# Mutating a minibinder against a DUF2147 protein

The target is a DUF2147 domain-containing protein from Sphingomonadales.

Target sequence: MKIRLFAIAASALVLSAAAPAQPAAGLQGEWRNTKNTVHMKLAPCGKSLCGTVTWAAEQQRADARKGSGRDLIGSVLLRDLQKGSDGTWRGKVFVPDINTSASGTVTQLSGDLIRVSGCTLLGIVCKTQHWHRIK

Starting binder sequence: ENTELIDQLVLKRYRAFFFESSEYLLIVVVLKEADPEKAREIAKELGLESLATVKRGKEETLFVIRSKDRKEVEEAFKKVVERLKELEEEEEKQ

The predicted pose of the binder on its target:
Amino acid sequence: MKIRLFAIAASALVLSAAAPAQPAAGLQGEWRNTKNTVHMKLAPCGKSLCGTVTWAAEQQRADARKGSGRDLIGSVLLRDLQKGSDGTWRGKVFVPDINTSASGTVTQLSGDLIRVSGCTLLGIVCKTQHWHRIK
Amino acid sequence: ENTELIDQLVLKRYRAFFFESSEYLLIVVVLKEADPEKAREIAKELGLESLATVKRGKEETLFVIRSKDRKEVEEAFKKVVERLKELEEEEEKQ
Repeated sequence: MKIRLFAIAASALVLSAAAPAQPAAGLQGEWRNTKNTVHMKLAPCGKSLCGTVTWAAEQQRADARKGSGRDLIGSVLLRDLQKGSDGTWRGKVFVPDINTSASGTVTQLSGDLIRVSGCTLLGIVCKTQHWHRIK
Repeated sequence: ENTELIDQLVLKRYRAFFFESSEYLLIVVVLKEADPEKAREIAKELGLESLATVKRGKEETLFVIRSKDRKEVEEAFKKVVERLKELEEEEEKQ
């Protein structure tokens, strides 16, 4: 914060806007990719969070079958997500189209927006995707 | 910048990927079941060594070709696919 606002309030009755009582800011819930071709549910899996595909368009299902031999629906794309001290979630990202996993991150940018990033194939192939909350 | 998959080959001993990002990429992965020297012979046979970067990490062998010319990389991918399929068939008969 660059702006020095020591306009200290002689009447420093700052009514802090309270955070929403029910923080929809958690990662749990259902999310769609930007193109709305894949839906994923983030939910507890043991001590972590996991993301499982709940719906996908037929092209994306065909791509996953070609790459990994499995249907995209029901696939676990995010596994072992744990929140770090910096607020970033870290875990494993599965990329079905190329049948490869990588360490990845999930950053919540708002209550309704997350960014998922990871690199695989010796760091040569990287993706960053934005996902939007449905529920 | 995102890397997008254009096409791929999936075999028991080899995988080949054709990606698009800021450039076009052909990546050939030689899996543990394969003889990496045969994959090098194919790269040499197809003239890919002059365009390839060989990476070796965690005991996997990769050949990487990168170019802004989509047609160059796409033709290389098609040639690699054809030859890897033949090599896989030959190795299955052993």

All structures here are predictions, and the effect of each mutation is inferred from them, not measured.

## 1. F19E

What does F19E, in the binder's second strand, do to the starting design?

Prediction: Computed binding drops sharply, and the mutant has no reliable pose. In the parent, F19 rests against target I98, L121 and V125. Glutamate probably fails because it replaces a broad nonpolar ring with a charge that these side chains cannot compensate.

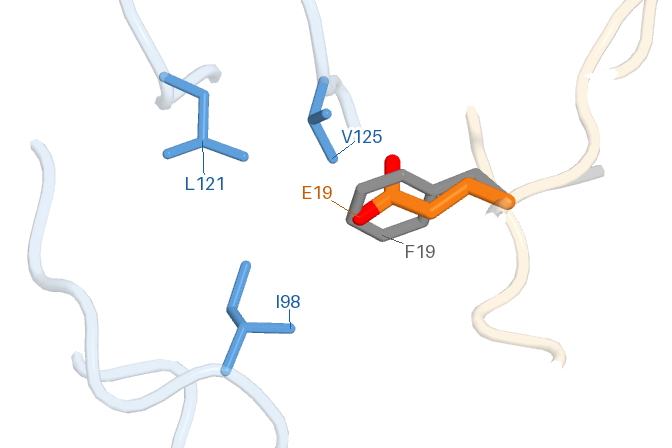
Binder F19E, laid onto the parent's pose, with the old side chain in gray, the new in orange and target I98, L121 and V125 in blue. These views use one predicted model apiece and draw its polar contacts as dashes; a bond that most other predictions lack is treated as absent in the text.

## 2. F17V and F19L

How does the same strand respond to F17V with F19L?

Prediction: The pair is predicted to impair binding severely, leaving the docking uncertain. The parent's rings both lie on target I98 and L121, and F19 also reaches V125. Valine and leucine are nonpolar but smaller, so size or shape seems to matter too, though either mutation could be responsible.

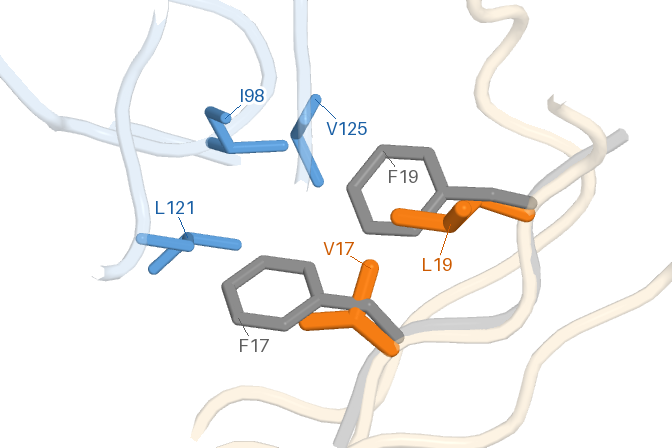
F17V and F19L, laid onto the parent's pose, beside target I98, L121 and V125.

## 3. V10Q

What follows from V10Q in the binder's first strand?

Prediction: The mutant ranks higher and becomes the parent. V10 only grazes target K66, whereas Q10 hydrogen-bonds to the backbone of target G67. Glycine leaves its backbone accessible, which may suit a longer side chain with an amide tip. The gain comes even though binder R15 loses its hydrogen bond to the target's I98 backbone.

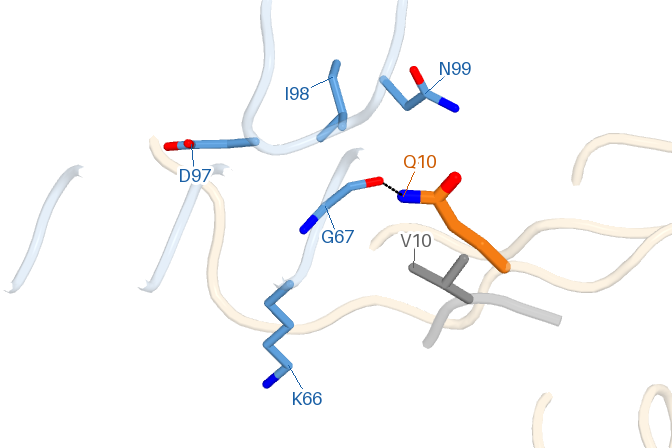
V10Q with target K66, G67, D97, I98 and N99.

## 4. T3I and L5A

What happens with T3I in the binder's opening loop and L5A in its first strand?

Prediction: The complex is predicted to be strongly destabilized, with no clear binding mode. In the parent, T3 sits against target V125 and L5 against I98. Alanine probably leaves I98 poorly covered, while isoleucine removes threonine's hydroxyl and adds bulk. The two effects cannot be separated.

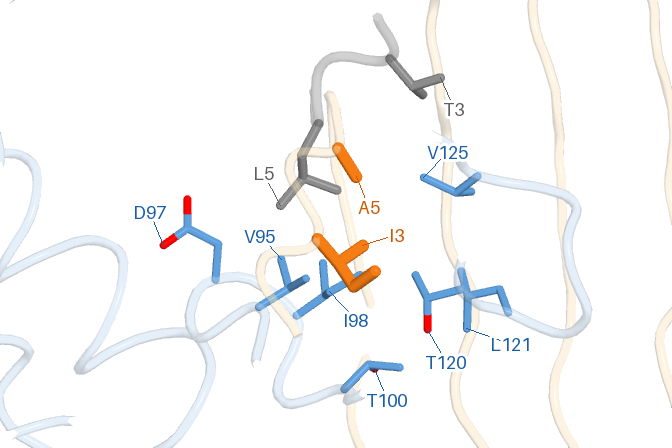
T3I and L5A, laid onto the parent's pose, near target D97, I98, L121 and V125.

## 5. R15T, K55W and R66Y

Where do R15T, K55W and R66Y, in binder strands two, four and five, leave the design?

Prediction: It ranks far lower and cannot be placed with confidence. The parent's R15 hydrogen-bonds to the target's N99 backbone, K55 leans on target I124, and R66 brushes it. Threonine may be too short for that bond, and the new rings may crowd I124. Together the mutations also remove considerable positive charge.

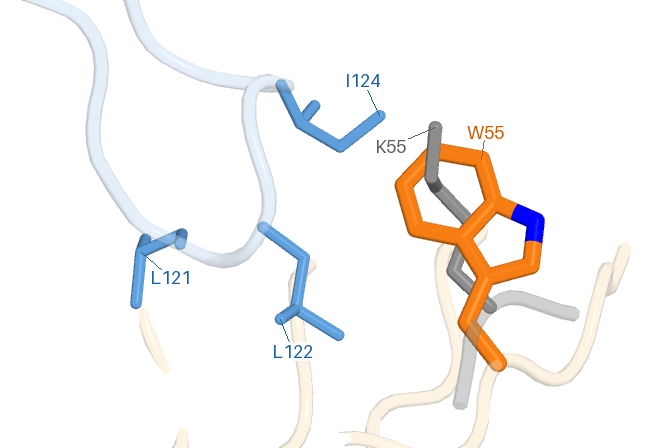
K55W, laid onto the parent's pose, beside target L121, L122 and I124.

## 6. E1Y and V64Y

What is the effect of E1Y at the binder's N-terminus with V64Y in its fifth strand?

Prediction: Computed binding goes down steeply, and no dependable pose emerges. In the parent, E1 merely skims target C126, while V64 nestles against I124. A tyrosine may not fit where compact valine does, although E1Y could share the blame.

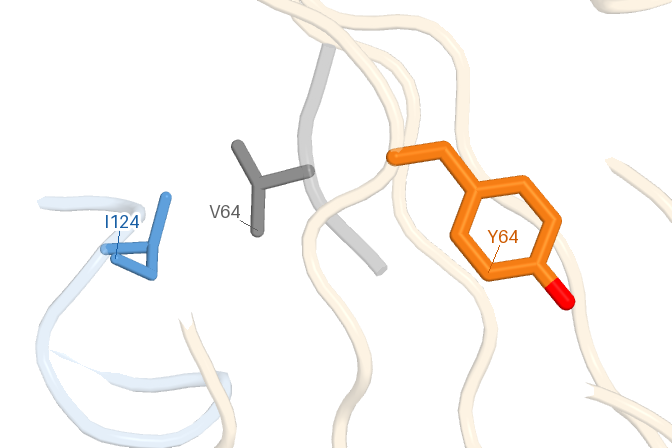
V64Y, laid onto the parent's pose, beside target I124.

## 7. R15H and E60I

How does the binder fare with R15H in strand two and E60I in a loop?

Prediction: The mutant is predicted to impair binding. R15's hydrogen bond to the target's N99 backbone disappears, as does E60's faint contact with target L122, and neither replacement holds a steady contact. Histidine's shorter reach is a plausible cause, but it is not tested alone.

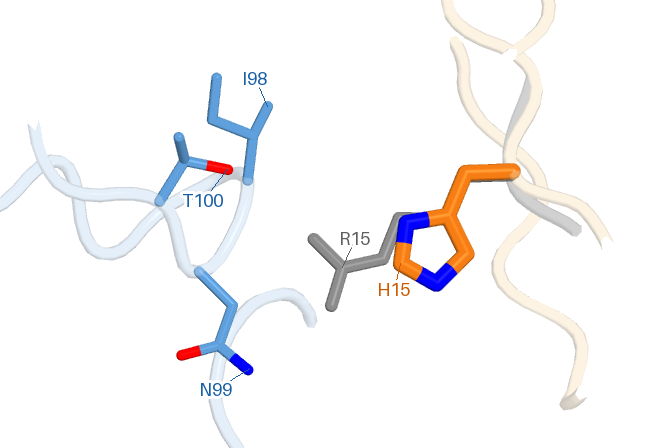
R15H with target I98, N99 and T100.

## 8. Q10R, F17M and L62V

What comes of combining Q10R, F17M and L62V, in binder strands one, two and five?

Prediction: This mutant ranks lower. R10 gives up glutamine's bond to target G67 and only grazes N99. M17 keeps the contacts with target I98 and L121, while V62 keeps L122 and trades L121 for I124.

Elsewhere, binder T3 gains a backbone hydrogen bond to target K127, and R15 bonds to T100 and the I98 backbone. These additions evidently do not offset the cost, which may come from the lost G67 bond or from poorer packing.

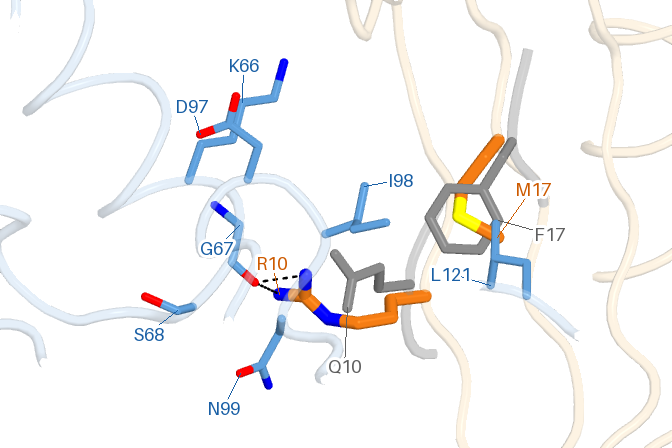
Q10R and F17M near target G67, I98, N99 and L121.

## 9. L5I

What does L5I do in the binder's first strand?

Prediction: Computed binding falls a long way. Both leucine and isoleucine lie against target I98, so the contacts do not explain the drop. Isoleucine branches closer to the backbone, and this position may depend on leucine's particular shape.

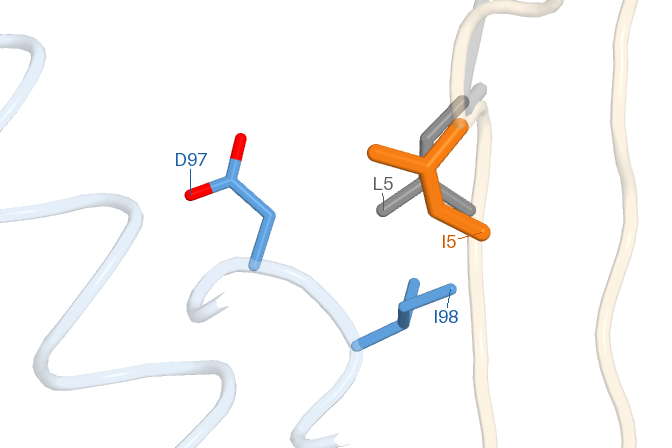
L5I with target D97 and I98.

## 10. E4G and R66L

How do E4G and R66L, in the binder's first and fifth strands, affect the complex?

Prediction: They are predicted to destabilize it greatly, and the pose becomes uncertain. Glycine cannot make E4's salt bridge with target K127, and its flexibility may loosen the strand. R66 has only a glancing contact with target I124, but leucine could alter the binder's own fold or charge balance. Either mutation might dominate.

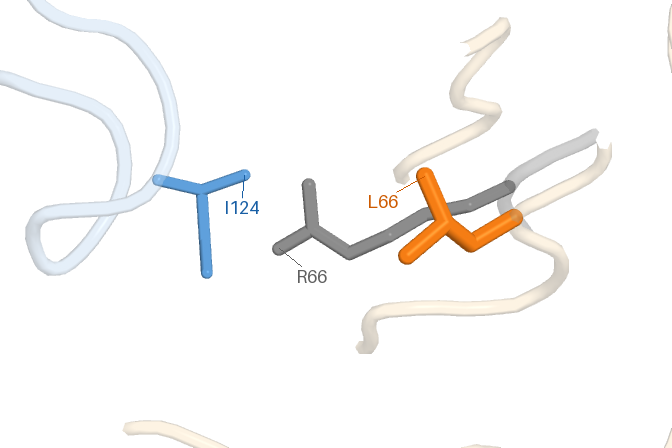
R66L, laid onto the parent's pose, beside target I124.

## 11. E1M and K55W

What happens when the binder carries E1M at its N-terminus and K55W in strand four?

Prediction: It ranks much lower, with no convincing placement on the target. The parent's E1 hardly meets target C126, whereas K55 lies along I124. Both mutants containing W55 lose the pose, which suggests that a rigid indole fits less well than flexible lysine, though each has other mutations.

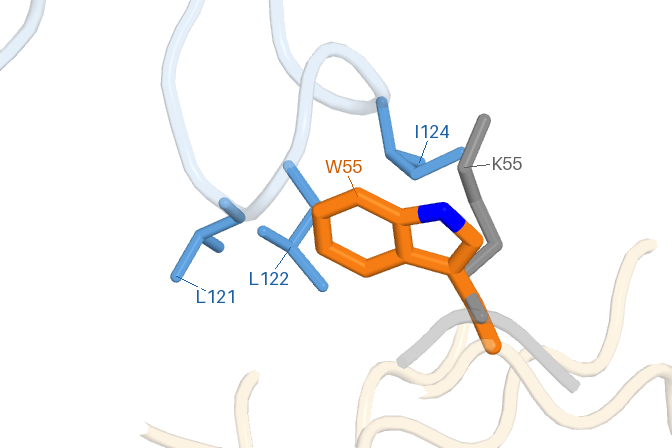
K55W, laid onto the parent's pose, with target L121, L122 and I124.

## 12. E1S and L25F

What about E1S at the binder's N-terminus with L25F in strand three?

Prediction: The pair is predicted to improve binding, and this mutant becomes the parent. Position 1 shifts from brushing target C126 to brushing K127 and T128. Neither L25 nor F25 contacts the target steadily.

The larger differences lie elsewhere. Binder R15 now hydrogen-bonds to target T100 and the I98 backbone, and binder V28 settles against L121. Binder E4 loses its salt bridge with K127, and I27 leaves I124. The binder may be seated differently, but neither mutation can take the credit alone.

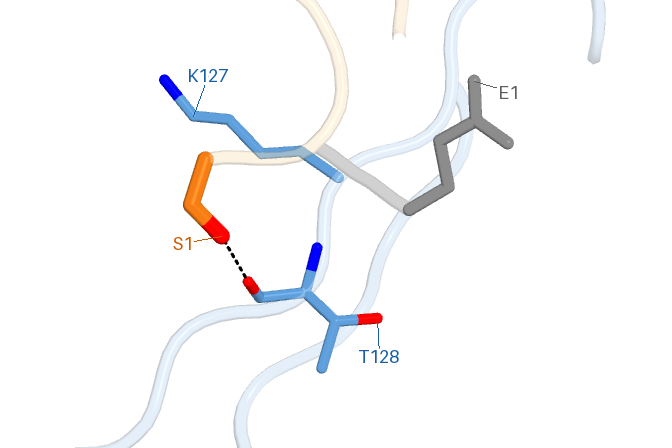
E1S, with the earlier binder laid onto the new pose, beside target K127 and T128.

## 13. Q10L

How does the binder respond to Q10L in its first strand?

Prediction: Computed binding goes down sharply. L10 still touches target G67, but its side chain cannot make glutamine's hydrogen bond, and binder R15 loses its bond to target T100. Valine, arginine and leucine all lack the G67 bond, so the position seems to need a polar tip with the right reach.

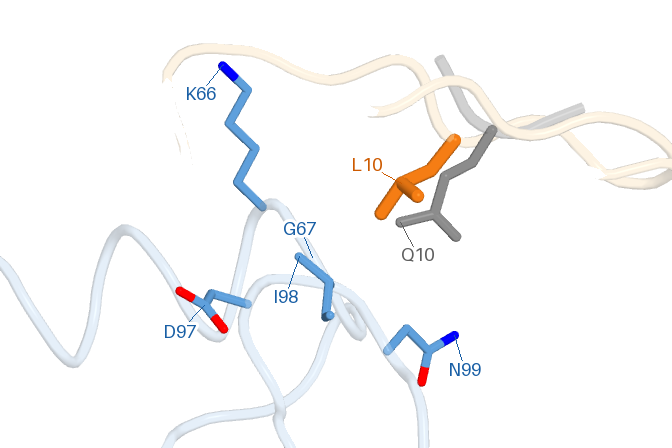
Q10L with target K66, G67, D97, I98 and N99.

## 14. L5M and K55I

What results from L5M and K55I, in binder strands one and four?

Prediction: The mutant ranks lower. M5 stays against target I98, as leucine does. In this parent, K55 rests on target L122 and hydrogen-bonds to its backbone, while I55 makes only a nonpolar contact with I124. The lost bond may contribute, but so may methionine, given the sensitivity seen with L5I.

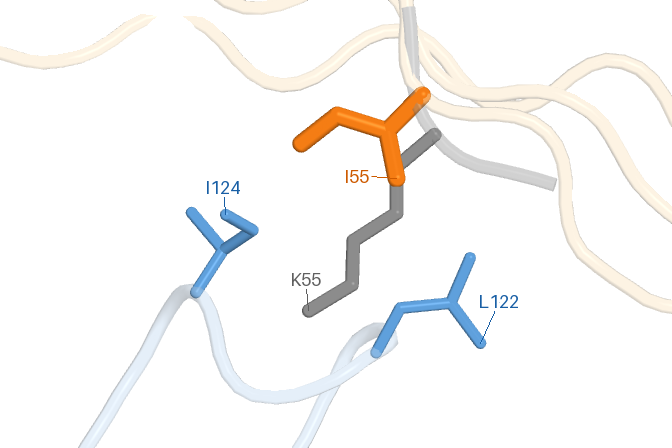
K55I with target L122 and I124.

## 15. S1E, K55V and E59D

Where does the binder stand with S1E at its N-terminus, K55V in strand four and E59D in a loop?

Prediction: The complex is predicted to be far less stable, and its arrangement is unresolved. The parent's S1 lightly touches target K127 and T128, and E59 has no lasting contact. Suspicion therefore falls on V55, which lacks the length and amino group that lysine offers target L122, although the mutation is not isolated.

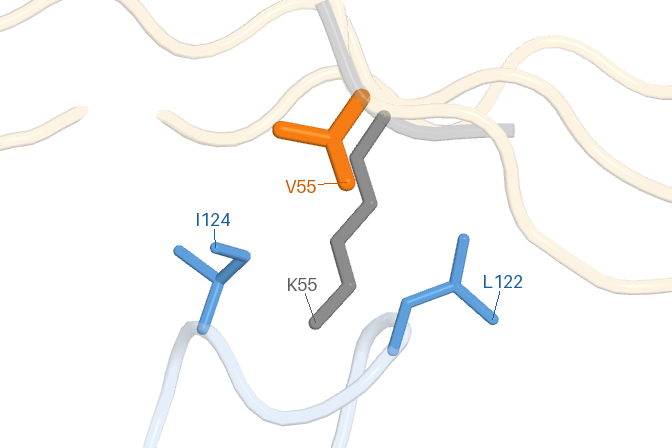
K55V, laid onto the parent's pose, beside target L122 and I124.

## 16. R56E, L62A and E89K

What do R56E in binder strand four, L62A in strand five and E89K in the second helix do together?

Prediction: Computed binding goes up, and the mutations are kept. E56, like R56, just grazes target L122, and position 89 makes no steady contact before or after. L62 lies against target L121 and L122, whereas A62 only brushes L122 and I124.

Binder L5 gains contact with target D97, and V28 with I124. Meanwhile, binder K55 loses its hydrogen bond to L122, and E60 stops resting on that residue. Alanine may let the surfaces settle differently, but the charge reversals could also matter.

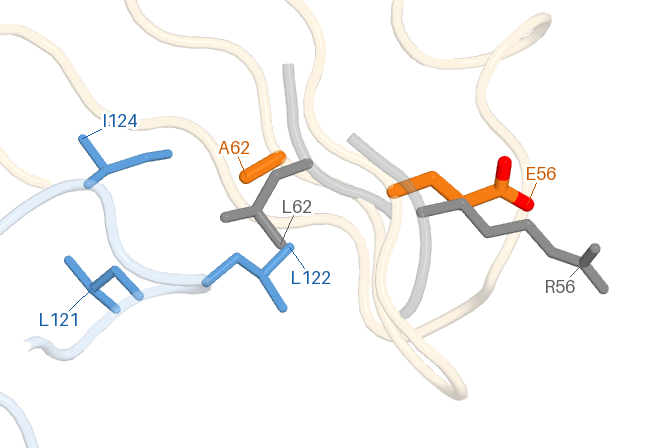
L62A and R56E with target L121, L122 and I124.

## What this target wants from a binder

The best design is mutant 16, which carries E1S, V10Q, L25F, R56E, L62A and E89K. It ranks far above the start and has a confidently predicted interface.

Final binder sequence: SNTELIDQLQLKRYRAFFFESSEYFLIVVVLKEADPEKAREIAKELGLESLATVKEGKEETAFVIRSKDRKEVEEAFKKVVERLKELEKEEEKQ

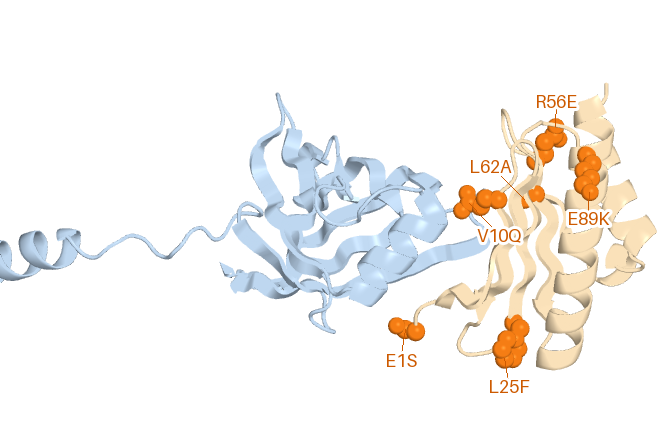
The final complex, with the target in pale blue, the binder in pale orange and side chains that differ from the start as orange spheres.

The predictions favor close nonpolar packing on the target's I98, L121, I124 and V125. Binder F17 covers I98 and L121, F19 covers L121 and V125, and L5 lies against D97 and I98. Binder V28 meets L121 and I124, with K55 and V64 also against I124. Aromatic rings appear to suit 17 and 19, leucine 5, a compact side chain 64, and flexible lysine 55.

They also favor polar side chains that reach the target's backbone: binder Q8 to D97, Q10 to G67, and R15 to I98, with a further bond to T100. The salt bridge from binder E4, the hydrogen bond from K55 and a large side chain at 62 all appear dispensable, since the best design lacks them.

The clearest things to avoid, each predicted to be costly on its own, are glutamate at binder position 19, isoleucine at 5 and leucine at 10. Combined mutants argue more tentatively against shortening R15, replacing K55, or putting bulky rings beside the target's I124.